User: The target is the DUF4939 domain-containing protein from Pseudonaja textilis.

Target sequence: MDLNQLQRLVEQQQQQINQLLQSNVTLQNQVTQLLNYVSSLPSLAAVPPAPPVRKSPVSMPEKFSGQTDMFPEFLGQCQLFMSLRPENFPNDRAKTGFILSLLSGQAANWATPLLVQDSPLLNDFQGFLQQMRTKDYGPAMLCILVLSEEIILLGWG

Starting minibinder: SLFDMLIQIMETALQMMELLLDADNPAYDEKIERLISIIERALALAAQFMSPAQRERYERIARRYRRYRRRFYRQRRRRQ

Here is the predicted structure of the unmutated complex.
């Protein structure tokens, strides 16, 4: 191998390394775009509630599609609405029925068997809430987060 | 759409995998294994969200991935 052949091989390897580095930057940007998209899904894009409509008069809570980071806000809106109208929510069944009427997407899919089978959980509001808090409403969301983490950890630099 | 973003991620990951396969260097085997994991997760996720109109794009990228994966294990086996 002469000096000219060695020099061409070094230049080729440097070009390949530069292509890998640029592709890694592209991949990290694509993950950022994916995470931003997931955070701004149409149900979340109805957010921000700026101004949040927590103020009086209390409006009907927004529908809940199963996005886990939105559950505390959804629950807070539901509890506020019910606390201001206690005569409409005299028992646990009325409270669970109200929550069920506000479910959409994956949350509604989780809830449908409870309604069809007339589950005893519908008469236990605190148990119903505990099941909602712990339920994974979207295996797709978990898969997206796992994929994103693996790409971030790929790490070229 | 989610499907389009997943396809773009897989195309970039496959480009990286090809470059590493062309190098045929055992120092890259761990990076290739990580790219395989990423592509397989993205394929599984894309399959859940693809429409019938998107199926051909999915199958094309899946075939490209399977070619690169077979090439990877063939190269590793030869070095043993």
């Amino acid at each position: 191998m002469d000096l000219n052949q060695l020099q061409r091989l070094v230049e080729q390897q440097q070009q390949q390394i530069n292509q890998l580095l640029q592709s890694n930057v592209t991949l990290q940007n694509q993950v950022t775009q994916l995470l931003n998209y997931v955070s701004s899904l149409p149900s979340l894009a109805a957010v921000p509630p700026a101004p949040p409509v927590r103020k009086s008069p209390v409006s009907m809570p927004e529908k809940f599609s199963g996005q886990t980071d939105m559950f505390p806000e959804f629950l807070g809106q539901c509890q506020l609405f019910m606390s201001l109208r206690p005569e409409n929510f005299p028992n646990d069944r009325a409270k669970t029925g109200f929550i069920l009427s506000l479910l959409s997407g994956q949350a509604a899919n989780w809830a449908t068997p409870l309604l069809v089978q007339d589950s005893p959980l519908l008469n236990d509001f605190q148990g119903f809430l505990q099941q909602m808090r712990t339920k994974d409403y979207g295996p797709a969301m978990l898969c997206i987060l796992v994929l994103s983490e693996e790409i971030i950890l790929l790490g070229w630099g | 759409s989610l499907f389009d973003m997943l396809i773009q991620i897989m195309e970039t990951a496959l480009q990286m995998m090809e470059l590493l396969l062309d190098a045929d260097n055992p120092a890259y085997d761990e990076k290739i294994e990580r790219l395989i994991s990423i592509i397989e997760r993205a394929l599984a996720l894309a399959a859940q969200f693809m429409s019938p109109a998107q199926r051909e794009r999915y199958e094309r990228i899946a075939r490209r991935y399977r070619r690169y994966r077979r090439r990877f294990y063939r190269q590793r086996r030869r070095r043993q």

Advisor: Every structure and outcome here reflects a computed view of the interface, not a laboratory measurement.

User: The first variant changes the binder's I to A at position 38 and F to Y at 49. In helix 2, I38 rests against target E150, I151 and L154, and F49 against A140. Is it predicted to bind more strongly?

Advisor: No, it is predicted to bind far more weakly, with no reliable placement. Alanine probably leaves a hydrophobic gap, though tyrosine's hydroxyl may also interfere. The starting design remains the reference for comparison.

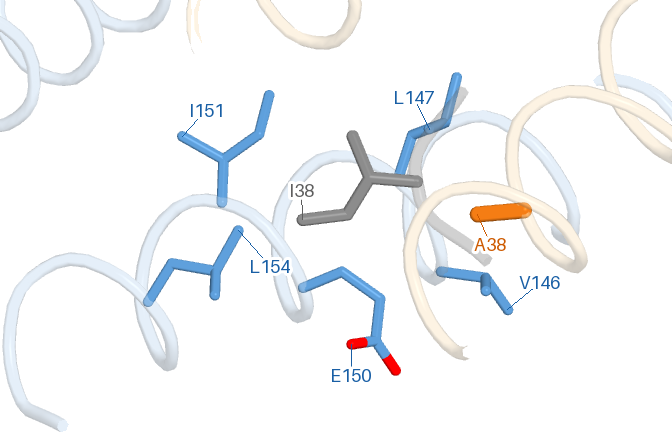
I to A at 38, with the old side chain gray, the new one orange, and target residues including E150, I151 and L154 blue. Throughout, dashed lines are the polar contacts of just the one model drawn; the text counts only contacts that most of the models share.

User: Binder Q15, in helix 1, only grazes target S23. Is the target expected to be bound less tightly after Q to R at position 15?

Advisor: No, about equally tightly in the prediction. Arginine finds no lasting partner, so one marginal side chain seems to replace another. The edit is not kept.

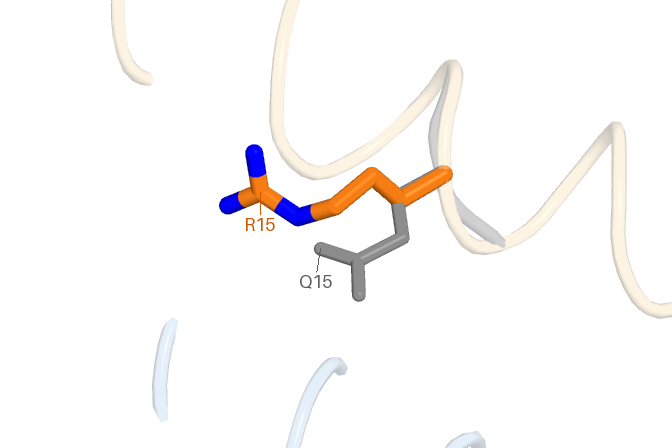
Q to R at 15, with no target residue near enough to draw.

User: Binder I9 touches target L27 and Q30, and S37 hydrogen-bonds to target E150. Do I to L at position 9 and S to D at 37 weaken the modelled interaction?

Advisor: Yes, the modelled interaction weakens greatly, leaving no dependable pose. Aspartate may repel E150, or leucine's different branching may fit poorly.

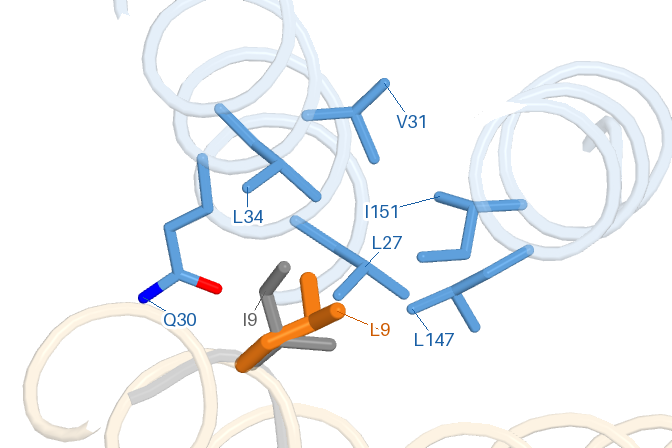
I to L at 9, overlaid on the reference pose near target L27, Q30 and I151.

User: Verdict on I to Q at position 9 alone, at that same contact with target L27 and Q30?

Advisor: Strongly detrimental to predicted binding, and no clear pose emerges. A polar amide is probably a poor substitute for isoleucine against the target's leucine.

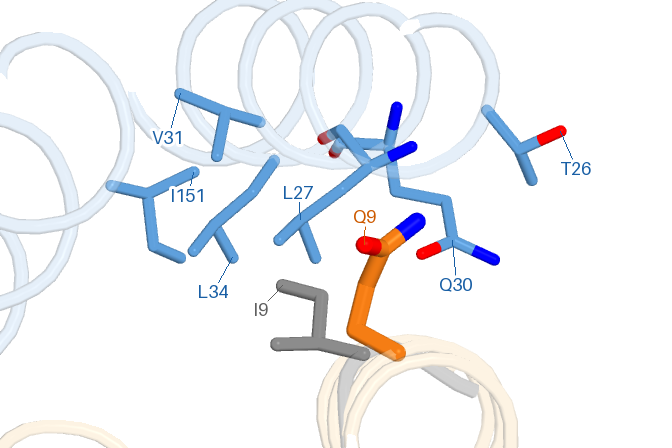
I to Q at 9, overlaid on the reference pose near target L27, Q30 and L34.

User: Binder L19 meets target Q19 and L20, while A42 meets target L147. With L to A at position 19 and A to V at 42, is the binder predicted to become less sticky?

Advisor: Yes, far less sticky in the prediction, with its placement uncertain. Alanine may remove useful packing, and valine may crowd L147, but the effects cannot be separated.

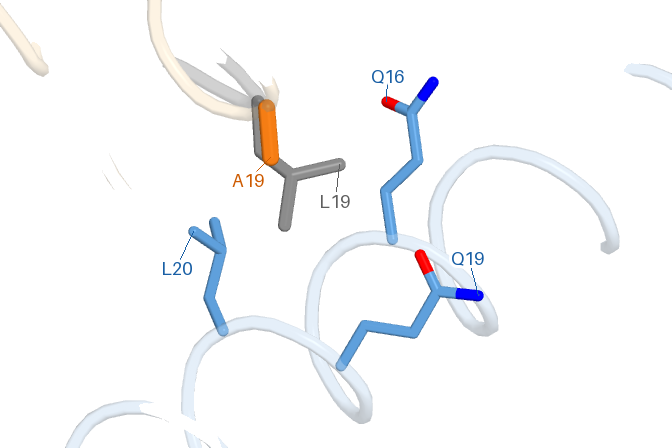
L to A at 19, beside target Q16, Q19 and L20.

User: Binder L2 touches target I144, and L45 touches target C143 and I144. Is the variant with L to Y at position 2 and L to F at 45 predicted to bind more strongly?

Advisor: No, predicted binding is much weaker, without a trustworthy pose. Either aromatic ring could be too bulky for the space around I144.

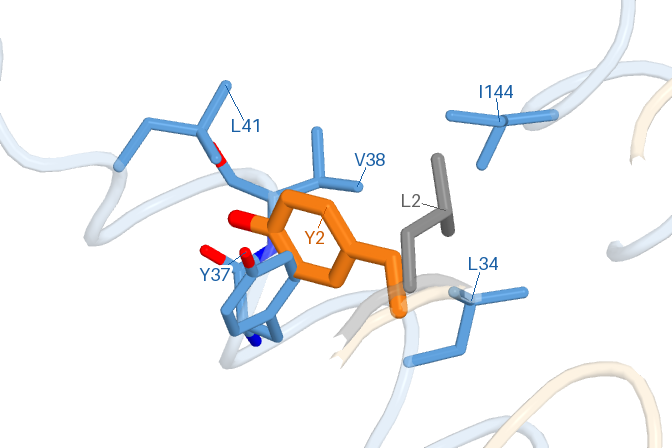
L to Y at 2, overlaid on the reference pose near target L34, Y37 and I144.

User: The binder's L20 lies against the target's L20 and W156. Is the target expected to be bound less tightly after L to A at position 20?

Advisor: No, it is predicted to be bound more tightly, and this becomes the reference. A20 still touches W156, binder Y28 now reaches both target residues, and binder L35 also meets W156. The smaller side chain probably lets its neighbours close around the tryptophan.

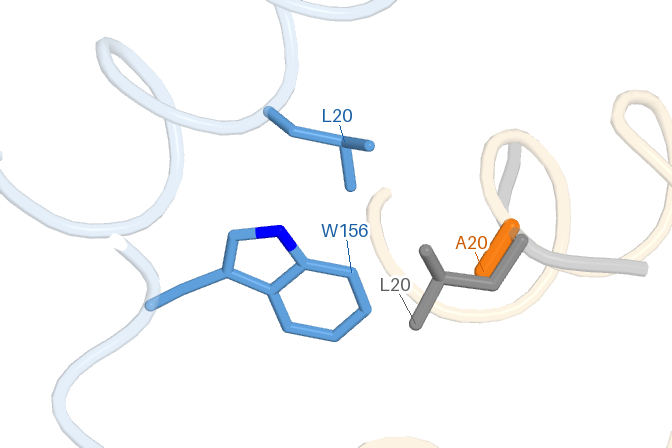
L to A at 20, beside target L20 and W156.

User: Binder L45 sits on target C143 and I144, while Q48 has no consistent partner. Do L to F at position 45 and Q to S at 48 weaken the modelled interaction?

Advisor: Yes, it is modelled as far weaker, with no settled placement. Phenylalanine again comes under suspicion for crowding, although serine could also destabilize the helix.

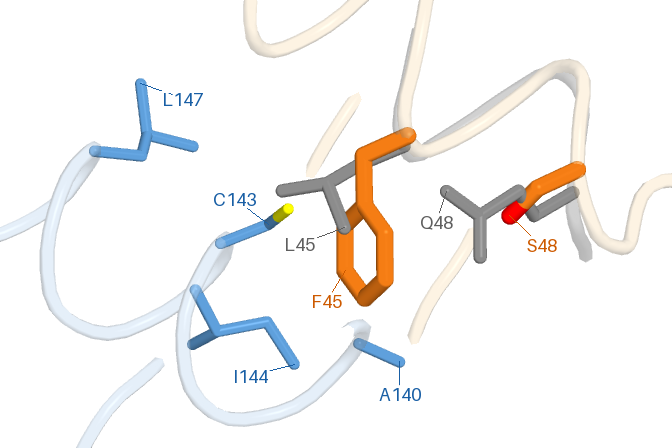
L to F at 45 and Q to S at 48, overlaid on the reference pose near target A140, C143 and I144.

User: Binder M5 contacts target L34 and Y37. Verdict on M to R at position 5, together with L to F at 45, the contact with target C143 and I144?

Advisor: Heavily detrimental to predicted binding, with the pose unresolved. Arginine brings charge to a hydrophobic patch. Every variant with F45 so far fares badly, which suggests a poor fit, but each carries another edit.

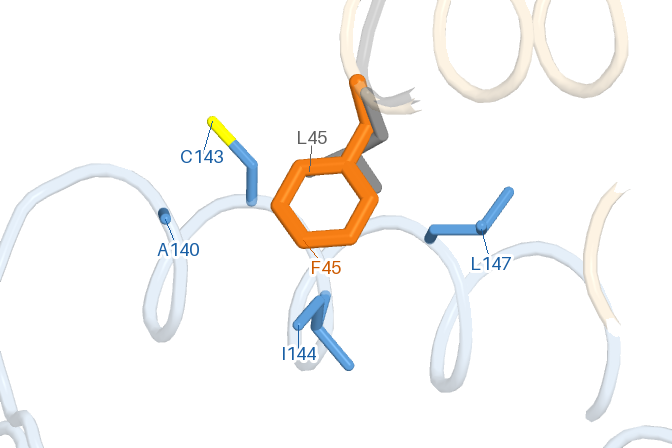
L to F at 45, overlaid on the reference pose near target C143, I144 and L147.

User: Binder M16 nestles among target L20, S23, N24 and W156, and binder L35 touches W156. With M to V at position 16 and L to I at 35, is the binder predicted to become less sticky?

Advisor: Yes, much less sticky as computed, with no convincing pose. Both replacements branch close to the backbone, which may spoil the fit around W156, and valine lacks methionine's reach.

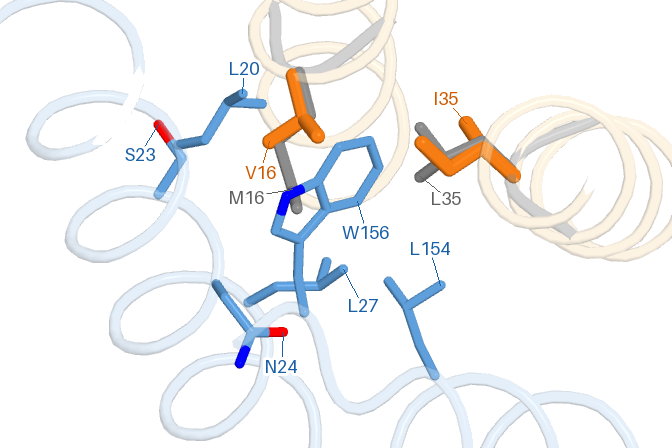
M to V at 16 and L to I at 35, overlaid on the reference pose near target S23, N24 and W156.

User: Binder A23 brushes target Q16. Binder R41 lies along target V146, L147 and E150, forming a salt bridge with the last. Is the variant with A to G at position 23 and R to S at 41 predicted to bind more strongly?

Advisor: No, it is predicted to bind far more weakly. G23 holds no contact and S41 only skims L147. The binder shifts, its M5 leaving target L34 and Y37 for L20. Losing arginine may remove an anchor, while glycine may loosen helix 1.

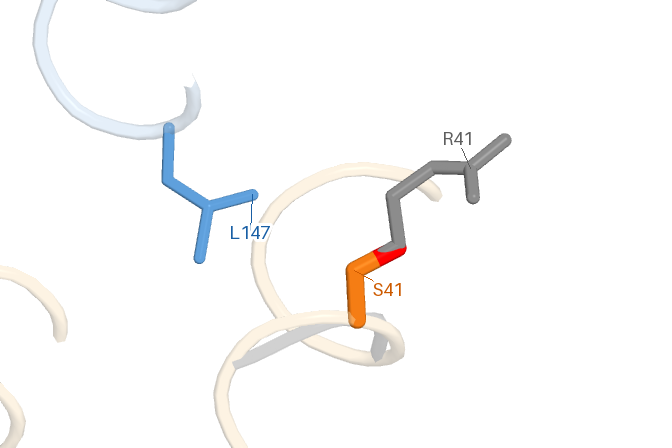
R to S at 41, near target L147.

User: Binder L19 touches target Q19 and L20, and A23 hardly reaches target Q16. Is the target expected to be bound less tightly after L to I at position 19 and A to M at 23?

Advisor: No, predicted binding tightens, and both edits enter the reference. I19 keeps those partners and adds target Q16, while M23 lies against target Q16 and I17. Binder Y28 loses target L20, but the extended packing along the target helix plausibly outweighs that.

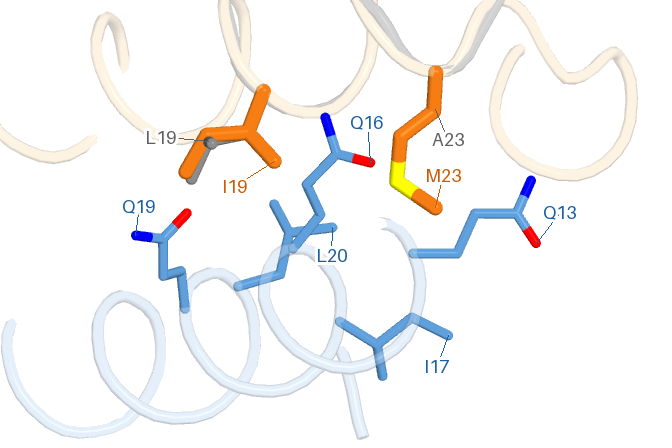
L to I at 19 and A to M at 23, beside target Q16, I17, Q19 and L20.

User: Binder I9 now contacts target L27, Q30 and I151. Does I to L at position 9, by itself, weaken the modelled interaction?

Advisor: Yes, the modelled interaction weakens sharply. The binder moves, putting L9 against target L147, S148 and I151, and binder M5 loses target L34 and Y37. Since leucine and glutamine both fare badly, this site seems to need isoleucine's shape as well as its hydrophobicity.

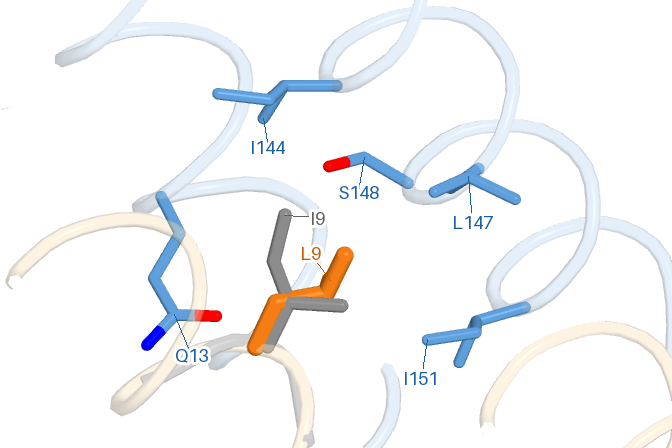
I to L at 9, near target L147, S148 and I151.

User: Binder E18 has no stable contact, while M23 touches target Q16 and I17. Verdict on E to Q at position 18 with M to A at 23?

Advisor: Very detrimental to predicted binding. Neither new residue engages the target, and binder S37 loses its hydrogen bond to target E150. Lost methionine packing is the likelier cause, though removing the charge at 18 may matter.

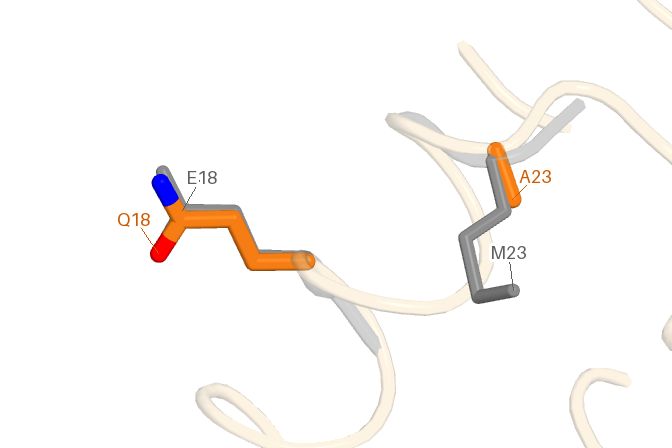
E to Q at 18 and M to A at 23, with no target residue near enough to draw.

User: Binder S37 hydrogen-bonds to target E150, while R41 pairs with that glutamate and touches target V146 and L147. With S to R at position 37 and R to Y at 41, is the binder predicted to become less sticky?

Advisor: No, about equally sticky in the prediction, so the reference stands. R37 takes over the salt bridge, and Y41 covers target C143, V146 and L147. Some contacts elsewhere come and go, but the pair seems to share out the old arginine's jobs.

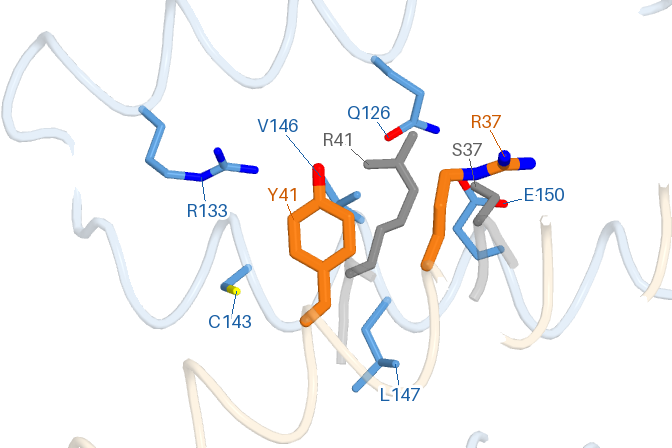
S to R at 37 and R to Y at 41, beside target C143, V146, L147 and E150.

User: Binder M16 touches target L20, S23, N24 and W156, while Q48 lacks a regular partner. Is the variant with M to Q at position 16 and Q to R at 48 predicted to bind more strongly?

Advisor: Yes, predicted binding is stronger, and both edits join the reference. Binder Q16 keeps methionine's contacts and adds hydrogen bonds to target S23, N24 and W156, while R48 reaches target A140. Binder Q15 gains a hydrogen bond to target S23, though binder Q8 loses one to target Q30. Glutamine probably suits this partly polar pocket by combining reach with an amide, but either edit could supply the gain.

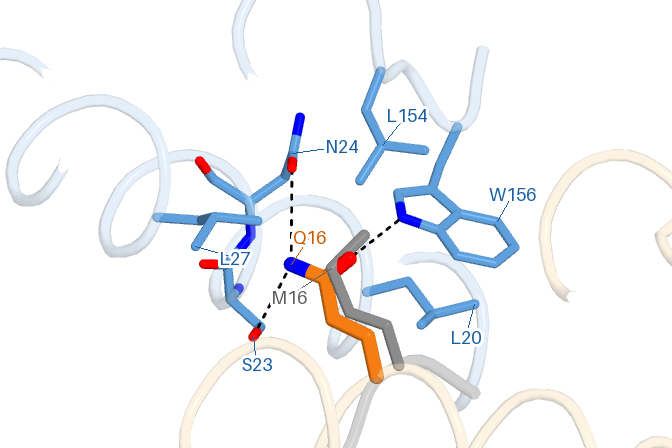
M to Q at 16, among target L20, S23, N24 and W156.

User: Binder I38 contacts target L147, E150, I151 and L154, and R41 contacts target V146 and L147 while pairing with E150. Is the target expected to be bound less tightly after I to L at position 38 and R to A at 41?

Advisor: Yes, far less tightly in the prediction. L38 loses L154, A41 still touches V146 and L147 but cannot form the salt bridge, and binder Q16 loses its hydrogen bond to target N24. With no replacement arginine at 37, the missing charge pair is a plausible cause, alongside the altered packing.

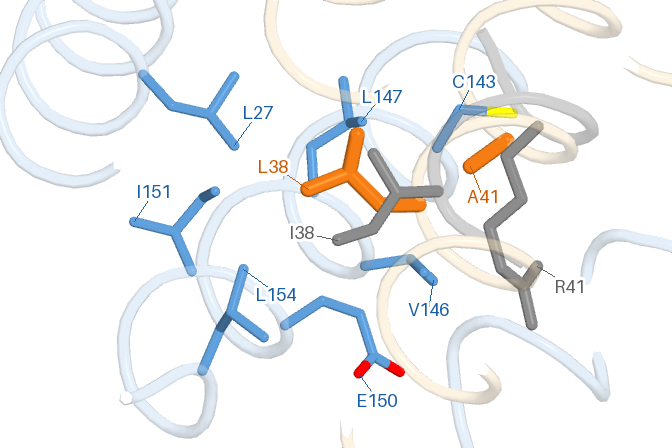
I to L at 38 and R to A at 41, beside target L147, E150, I151 and L154.

User: Which design is best overall?

Advisor: The current reference, which has a confidently modelled interface and is predicted to bind far better than the start. It carries M to Q at 16, L to I at 19, L to A at 20, A to M at 23 and Q to R at 48.

Final sequence: SLFDMLIQIMETALQQMEIALDMDNPAYDEKIERLISIIERALALAARFMSPAQRERYERIARRYRRYRRRFYRQRRRRQ

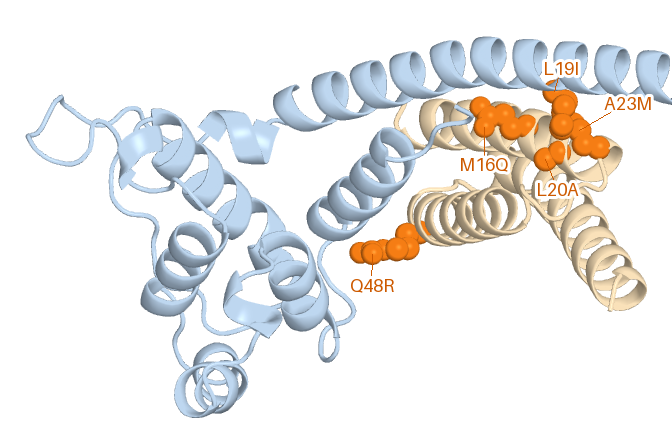
The final complex, with the target pale blue, the binder pale orange and side chains that differ from the start as orange spheres.

User: What does this target want from a binder?

Advisor: The predictions favor two closely fitted helices, largely hydrophobic at the interface, with polar groups where the target offers partners. On binder helix 1, that means isoleucine at 9 against target L27 and I151, and a small residue at 20 that leaves room around target W156. Single edits support both choices. Paired edits favor glutamine at 16 for hydrogen bonds to target S23, N24 and W156, and isoleucine at 19 with methionine at 23 for packing around target Q16.

On helix 2, they favor isoleucine at 38, alanine at 42 and leucine at 45 along the target's hydrophobic stretch from C143 to L154, with binder R48 and F49 beside target A140. Target E150 appears to want an arginine, supplied from 41, or from 37 when tyrosine fills 41.

The predictions argue against leucine or glutamine at binder position 9. Less certainly, because the edits come in pairs, they disfavor aromatic bulk at 2 or 45, charge at 5, short side chains at 16, 19, 23 or 38, and leaving target E150 without a positive partner.